A protein surface that mixes oily side chains with positive charges asks two things of a binder: it must shield the nonpolar parts from water, and it must leave the charges either solvated or paired. The protein component of ribonuclease P from Croceimicrobium presents such a site, with nonpolar and aromatic residues on a helix and nearby strands, alongside lysines and an arginine. Our binder is a nanobody.

Target sequence: MDQSFPQNERLKSPQRISEIYTSGTKLKHSFFLLFYLAGEEEQSRIAFAVPKRKIASAVGRNRIKRKLREIYRLHKEALPQEAPQDFILLYLGAADADYQKLEKAYLKLWEKWHNAPKV

Starting nanobody sequence: QVQLVETGGGLVQTGGSLRLSCKASGRGFVIIAMGWFRQAPGKERDFVAKIMWYGNDTTYADSVKGRFTISRDNASNMVYLLMNNLKPEDTAVYYCAAEAFDISYPDIDNLEEYWGQGTQVTVSS

Folding the sequences together gives this model.
């Protein structure tokens, strides 16, 4: 089972991030808001957003991002396996969310994604 | 960036109703949530209601539950507060607030808070 997060799975382009925020489809679950568009590459890509306004501490934001990256690495099969997508996963919760709460909400988000009406 | 303009305030009798509106305008922003706060003279600004711009999540202060309803129209960038069964203690300046990304500066983590100038609501006995 591939549990890495290589560069080709990472969404980094500022221009693409802006486009996804502006034009992406939105899906809300718990403290997550997912933005997505059809992928520009053969491989799906994801970025994790942890707003400074919600978590002022850089250490706190980095802790959440590390937990989310680990959850992603361990649960890649939860994401769409067919047509490539570009995702931004926005975290709107508190700095002290534990790993189990993050993991449960994350998996439920993708379950909702798979059950959402197709465009 | 985003500018918020409230309308619909005024004078109303106890037991009456008002509907506040707030329009978000400008370029290069993506709204995540909008809401209402209020400030009576000599008091701190208090939370009233919040609506997530995506999904169905709403939150109300205990003092307004059952009397106030927040709603939105994403196409027009409008948020509304329907205030029923108004009481003198609801007298305040009501402020519209928004949480939004400014996509002119595409920092994935940069969610900002924006405020309107407020609209007066006065509930007479």
């Amino acid at each position: 089972m591939d549990q890495s997060f290589p560069q080709n799975e990472r969404l980094k382009s500022p221009q693409r991030i802006s486009e996804i925020y502006t034009s992406g489809t939105k899906l809300k679950h718990s403290f997550f808001l997912l933005f997505y568009l059809a992928g520009e590459e053969e491989q799906s890509r994801i970025a994790f957003a942890v707003p400074k306004r919600k978590i002022a501490s850089a250490v706190g934001r980095n802790r959440i991002k590390r937990k989310l990256r680990e959850i992603y690495r361990l649960h890649k099969e939860a994401l769409p396996q067919e047509a490539p997508q570009d995702f931004i996963l926005l975290y709107l919760g508190a700095a002290d969310a534990d790993y189990q709460k993050l993991e449960k909400a994350y998996l439920k988000l993708w379950e909702k994604w798979h059950n959402a009406p197709k465009v | 960036q985003v500018q918020l303009v409230e309308t619909g305030g005024g004078l109303v009798q106890t037991g009456g109703s008002l509907r506040l509106s707030c329009k978000a305008s400008g370029r290069g922003f993506v709204i995540i949530a909008m809401g209402w706060f209020r400030q009576a003279p000599g008091k701190e600004r208090d939370f009233v209601a919040k609506i997530m711009w995506y999904g169905n999540d709403t939150t109300y202060a205990d003092s307004v539950k059952g009397r106030f309803t927040i709603s939105r129209d994403n196409a027009s960038n409008m948020v509304y507060l329907l205030m029923n069964n108004l009481k003198p203690e609801d007298t305040a300046v009501y402020y519209c607030a928004a949480e939004a990304f400014d996509i002119s500066y595409p920092d994935i983590d940069n969610l900002e808070e924006y405020w309107g100038q407020g609209t007066q609501v006065t509930v007479s006995s």

Residues are numbered sequentially along each chain, not by an antibody scheme. All structures here are computed, and every effect is an estimate made from the modelled interface, not a measurement.

At the start, the nanobody's CDR3 makes most of the contacts, with I108 nestled between the target's helix and strands and acidic residues forming salt bridges. CDR1 and CDR2 add contacts along the strands. Each variant carries one nanobody mutation and is compared with the template, meaning the best design so far.

Per the model, E113G probably boosts affinity for the target. The CDR3 glutamate lies against the target's R53 and forms a salt bridge with it, whereas glycine only grazes that arginine. The nanobody's D107 also loses its salt bridge to target K52, and its D109 loses a backbone hydrogen bond to the same lysine. These losses do not explain a gain, but glycine may let the loop adopt a more comfortable shape. E113G enters the template.

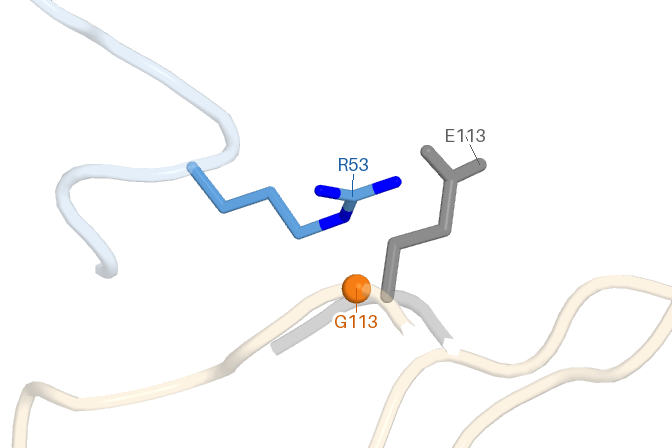
E113G beside target R53, with the old side chain in gray, the new one in orange and target residues in blue. Dashes in these pictures mark polar contacts in a single prediction; the description keeps to bonds found in a majority of the models.

With G55F, predicted affinity will probably stay put. In CDR2, glycine hardly reaches the target's K28, while phenylalanine spreads over target K26, L27, K28 and L33. Nearby contacts shift: the nanobody's I32 trades target L90 and L92 for F35, its Y54 leaves target L33, and its D57 settles against target K28. The ring seems to redistribute packing more than add to it, and the template keeps glycine.

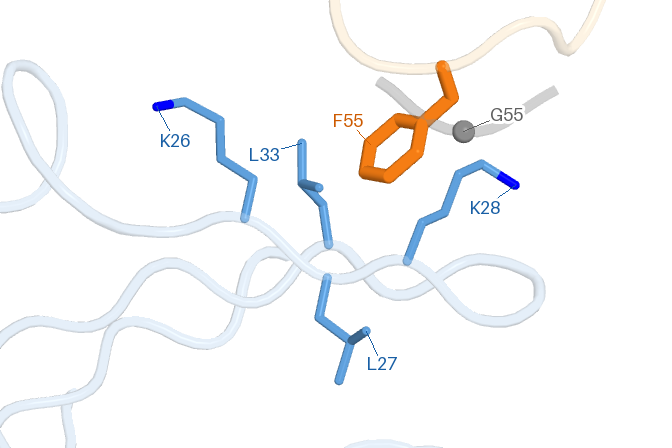
G55F with target K26, L27, K28 and L33.

What the I32D variant does to predicted binding is reduce it sharply. This CDR1 isoleucine rests on the target's L33, L90 and L92, and with aspartate the model finds no reliable placement for the nanobody. A carboxylate is costly to strip of water, and leucines offer nothing in return, which plausibly accounts for the loss. I32 stays.

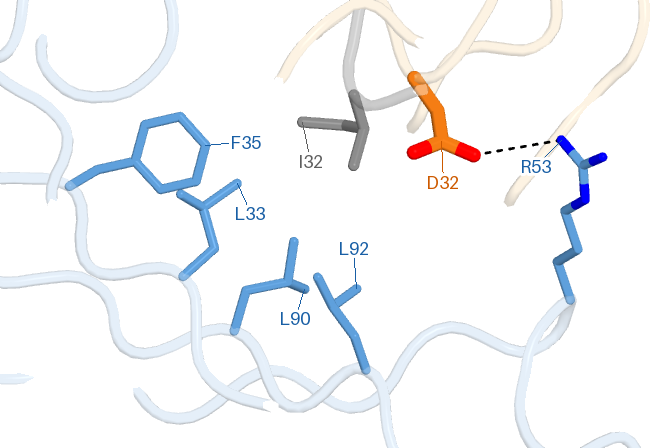
I32D with target L33, F35, R53, L90 and L92.

Y54Q likely disfavors complex formation in the model, and strongly. The CDR2 tyrosine lies against the target's K26 and L33, but the glutamine variant yields no trustworthy complex to inspect. An aromatic ring can cover both a leucine and the hydrocarbon stem of a lysine, a job that a flexible amide presumably does poorly. Tyrosine is retained.

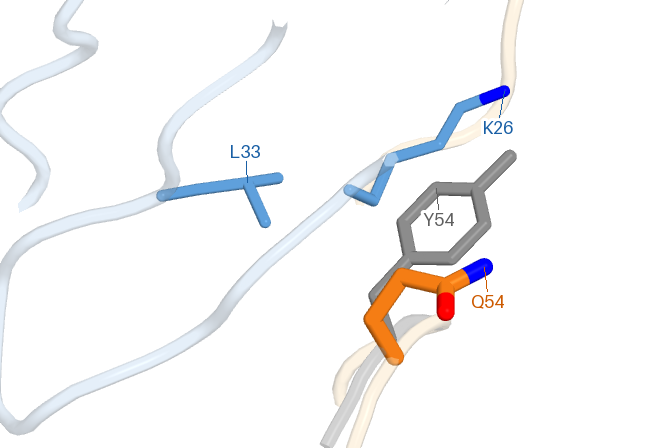
Y54Q laid onto the template's pose, with target K26 and L33.

Per the model, I103L probably does not alter affinity. Isoleucine at this CDR3 position touches T22 on the target's helix, and leucine reaches the neighboring Y21 as well. The isomers are alike in size and oiliness, and the extra contact appears to be worth little. The template is unchanged.

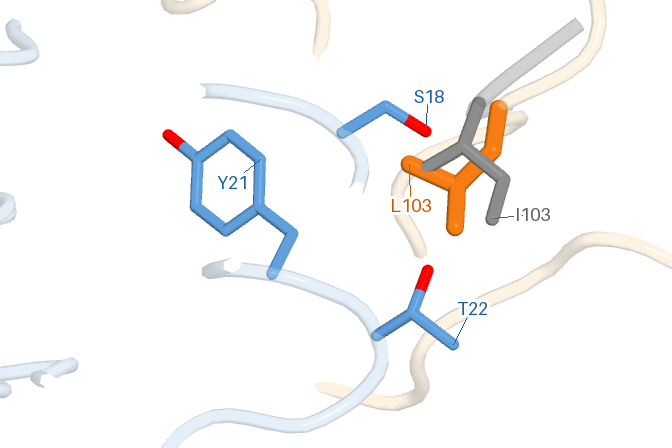
I103L with target S18, Y21 and T22.

In the event of L111Q, affinity is expected to drop steeply. This CDR3 leucine leans on P51 and R53 in a target loop; with glutamine, the arrangement of the complex becomes uncertain. Although that loop is rich in charges, its proline ring and arginine stem offer nonpolar surface, which probably suits leucine better than an amide. L111 remains.

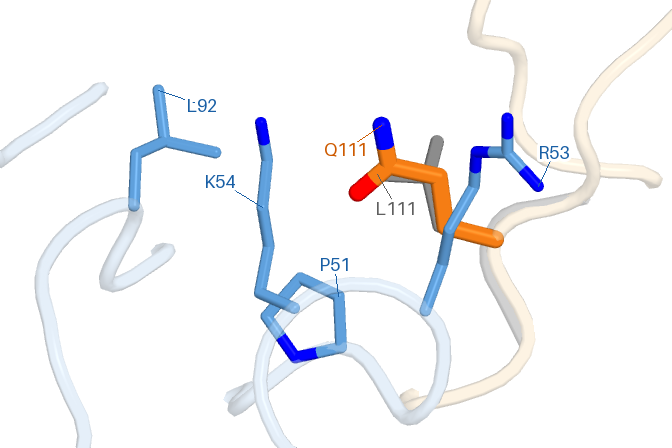
L111Q with target P51, R53, K54 and L92.

Relative to the template, the G113P variant reduces predicted binding. Proline makes firmer contact with the target's R53 than glycine does, and the nanobody's D107 and D109 recover their links to target K52, while its I32 slips off target L90. Restoring those polar links is not enough, perhaps because proline restricts a backbone that benefits from freedom. Glycine stays.

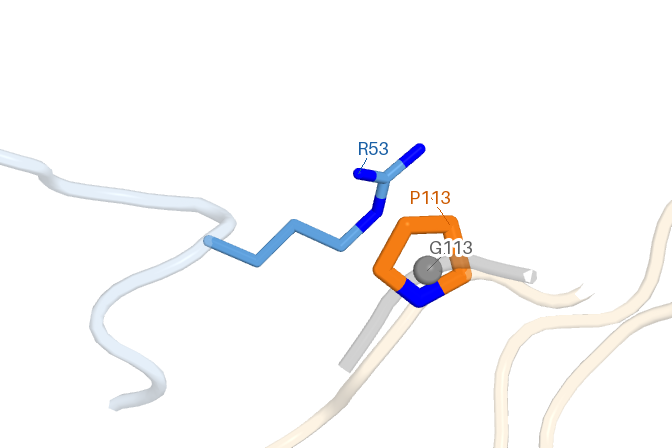
G113P beside target R53.

G113H likely disfavors the modelled complex. Histidine both rests against the target's R53 and hydrogen bonds to it, where glycine merely brushes past, and the backbone bond from nanobody D109 to target K52 returns. The contacts look richer, so they do not account for the decline, and the mutation is dropped.

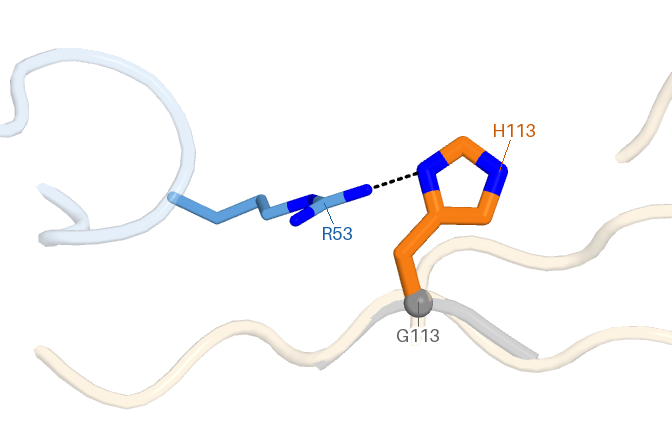
G113H beside target R53.

Per the model, G113N probably lowers affinity by a wide margin. Asparagine, like glycine, only skims the target's R53, so the contacts give no clear cause. Since glutamate, proline, histidine and asparagine all trail glycine, a reasonable inference is that this position benefits from having no side chain, whether for room or for backbone freedom. The template keeps G113.

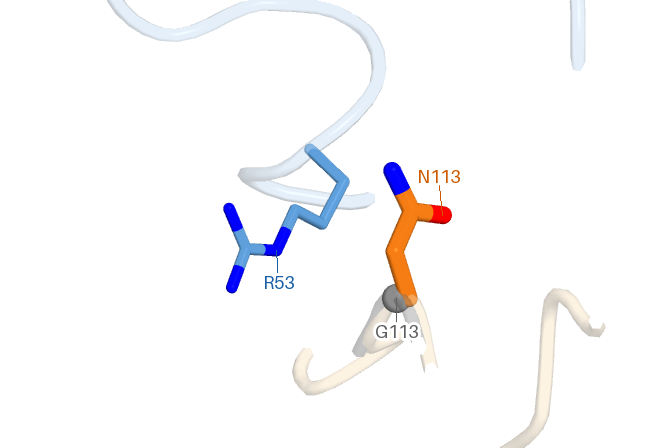
G113N beside target R53.

With Y54R, computed affinity will probably fall a long way. The tyrosine's contacts with target K26 and L33 give way to a complex that the model cannot settle. Arginine would bring positive charge toward a lysine, but neutral glutamine fares badly too, so loss of the aromatic ring is the simpler shared explanation. Y54 stays.

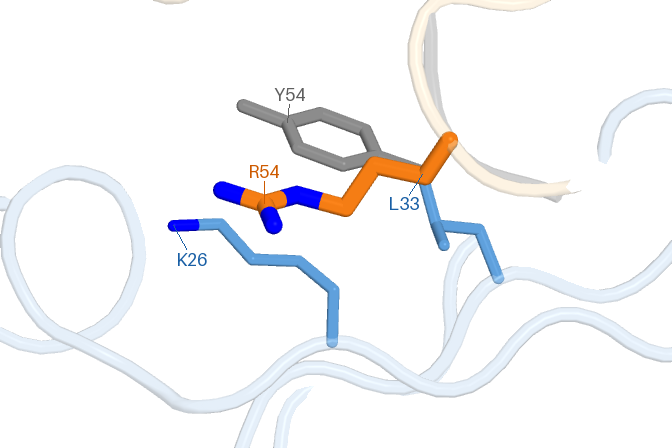
Y54R laid onto the template's pose, with target K26 and L33.

What I32F does to modelled binding is weaken it greatly. Phenylalanine touches the target's L33, L90 and L92, just as isoleucine does. Elsewhere, the nanobody's M52 loses target K28, its I103 gains target S18, and its D107 and D109 reconnect with target K52. The larger ring may force the interface to shift, suggesting that nonpolar character alone is insufficient here. Isoleucine is kept.

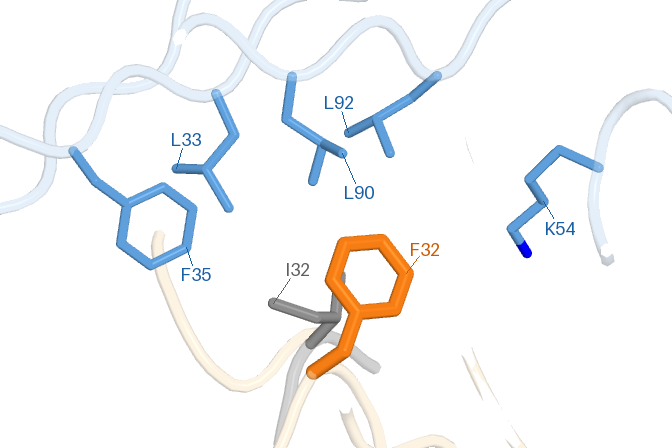
I32F with target L33, F35, K54, L90 and L92.

I32L is predicted to disfavor complex formation. Leucine keeps the target's L90 and L92 but misses L33. The nanobody's M52 and I103 also part from target K28 and T22, respectively, while its L111 gains target K54. Because even an isomer falls short, this patch seems to select for isoleucine's shape, branched next to the backbone. The template retains I32.

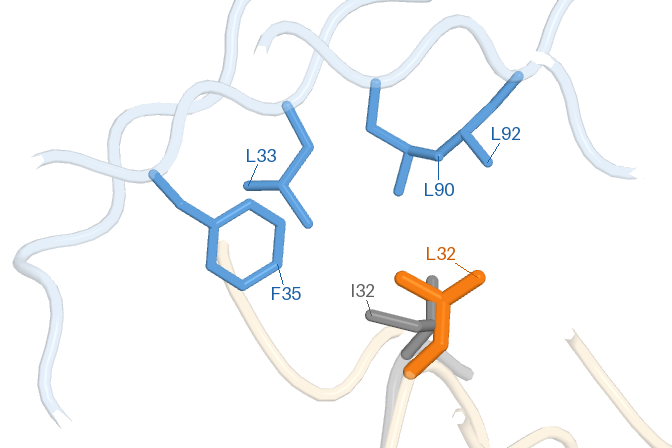
I32L with target L33, F35, L90 and L92.

Per the model, F101W probably lowers affinity substantially. The CDR3 phenylalanine spans the target's Y21 and L90, whereas tryptophan keeps Y21 but exchanges L90 for A49. Its double ring may be too bulky to sit well between helix and strand, and the variant is set aside.

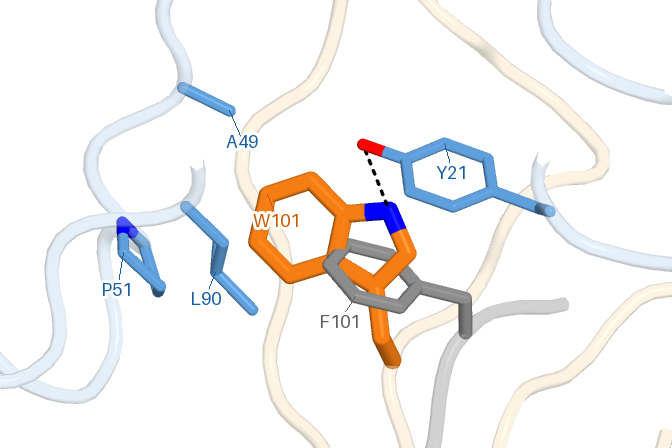
F101W with target Y21, A49, P51 and L90.

In the event of Y105I, predicted affinity will probably increase. Neither tyrosine nor isoleucine at this CDR3 position touches the target consistently, and the nanobody's I103 and P106 lose their contacts with target T22 and P14, respectively. The contacts leave the gain unexplained, although an indirect effect on loop shape is possible. Y105I joins E113G in the template.

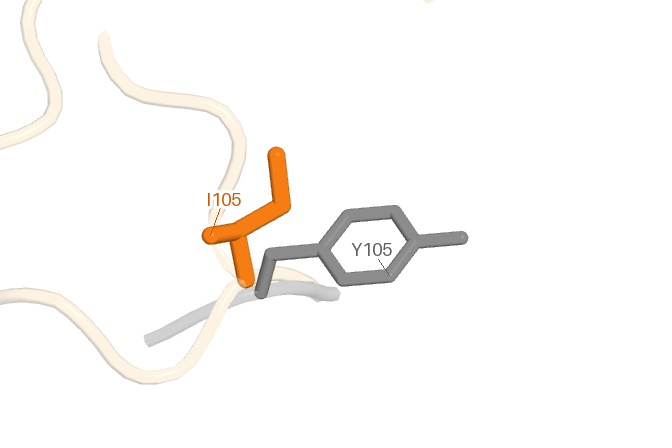
Y105I, with no target residue close enough to be drawn.

The effect of L111Y on computed binding is a large reduction. In the current template the leucine contacts the target's P51, and tyrosine does likewise, while nanobody D109 regains its backbone bond to target K52. No lost contact explains the result. Taken with glutamine, it suggests a preference for a compact, wholly nonpolar side chain, and L111 stays.

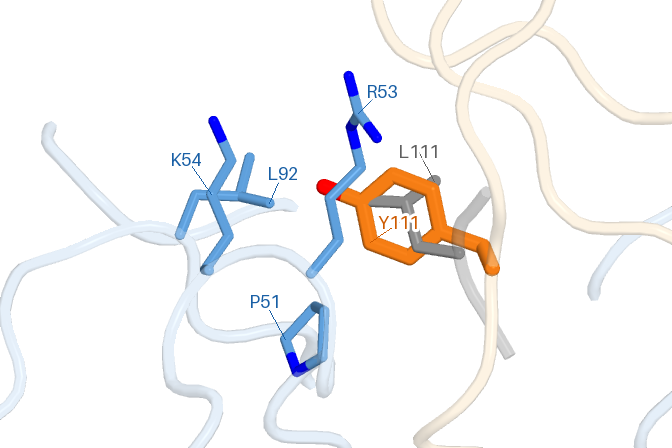
L111Y with target P51, R53, K54 and L92.

F101I likely favors complex formation, according to the model. Isoleucine keeps contact with the target's Y21 and meets F35 in place of L90. The nanobody's D109 moves from target V50 to rest on P51 and hydrogen bond with the backbone of K52, and its N110 gains target Y21 as its V30 lets go. Given the tryptophan result, a smaller side chain plausibly lets CDR3 settle better. F101I is carried forward.

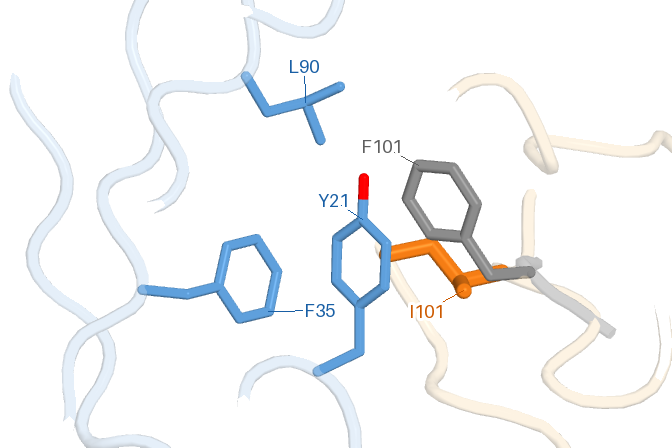
F101I with target Y21, F35 and L90.

Per the model, I108L probably leaves affinity about where it is. Isoleucine sits in a pocket formed by the target's I17, Y21, A47, A49 and I88. Leucine loses the packing against Y21 but preserves the rest, including a backbone hydrogen bond to that tyrosine. The pocket appears to accept either isomer, and the template keeps isoleucine.

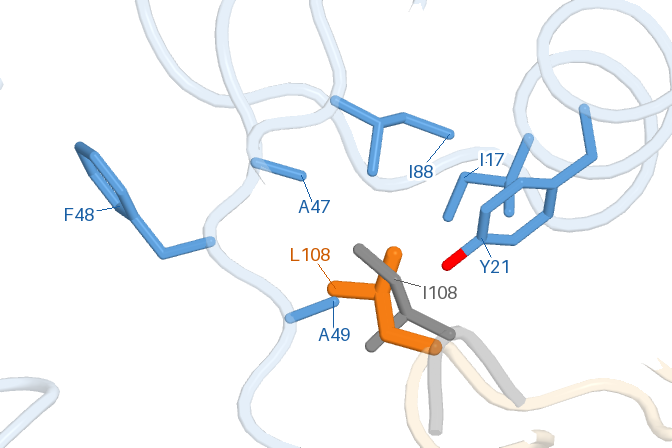
I108L with target I17, Y21, A47, F48, A49 and I88.

With D57E, affinity is expected to hold steady. Both acids form a salt bridge from CDR2 to the target's K28, although the nanobody's M52 loses touch with that lysine in the variant. A flexible lysine can presumably reach a carboxylate at either length. D57 remains.

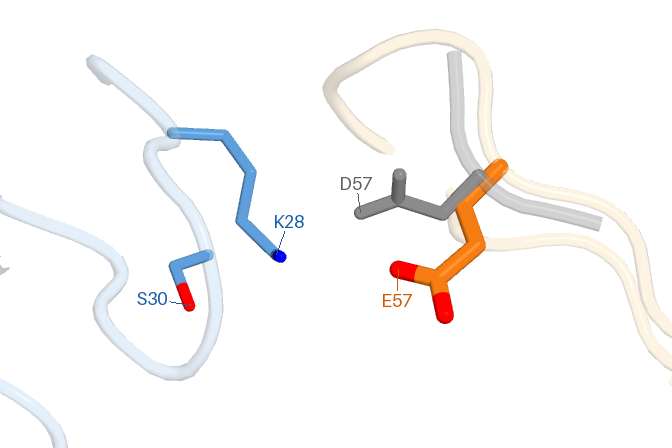
D57E with target K28 and S30.

The best design overall combines E113G, Y105I and F101I. It is predicted to bind far better than the starting nanobody, and its interface is modelled with confidence.

Final nanobody sequence: QVQLVETGGGLVQTGGSLRLSCKASGRGFVIIAMGWFRQAPGKERDFVAKIMWYGNDTTYADSVKGRFTISRDNASNMVYLLMNNLKPEDTAVYYCAAEAIDISIPDIDNLEGYWGQGTQVTVSS

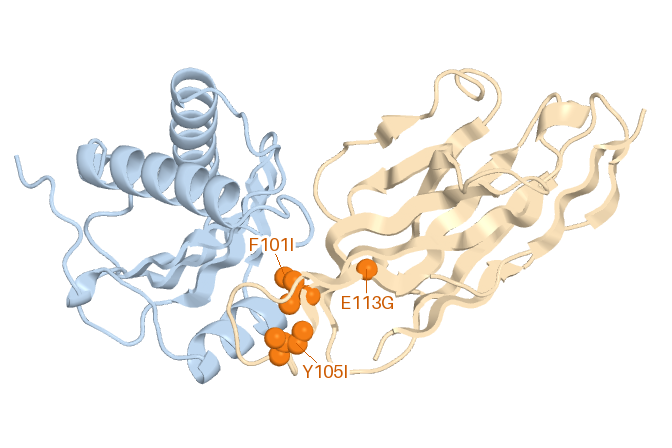
The final complex, with the target in pale blue, the nanobody in pale orange and the side chains that differ from the start as orange spheres.

For this target, the predictions favor well-fitted nonpolar side chains bordered by acidic ones. The binder does best with isoleucine at 32 against target L33 and L92, tyrosine at 54 against target K26 and L33, isoleucine at 101 against target Y21 and F35, and leucine at 111 against the target's P51 loop. Binder position 108 fills the pocket between helix and strands with either isoleucine or leucine.

Around these, either acid at binder position 57 pairs with target K28. The binder's E99 bridges target R53 and K54, and its D109 bonds to the backbone of target K52, though neither is tested by mutation. Glycine at 113 and isoleucine at 105 are preferred despite little or no direct contact.

The predictions argue against the polar or charged replacements tried at binder positions 32, 54 and 111, against larger rings at 32, 101 and 111, and against restoring a side chain at 113. They also caution against choosing a mutation simply because it adds a contact: at this site, fit appears to matter more.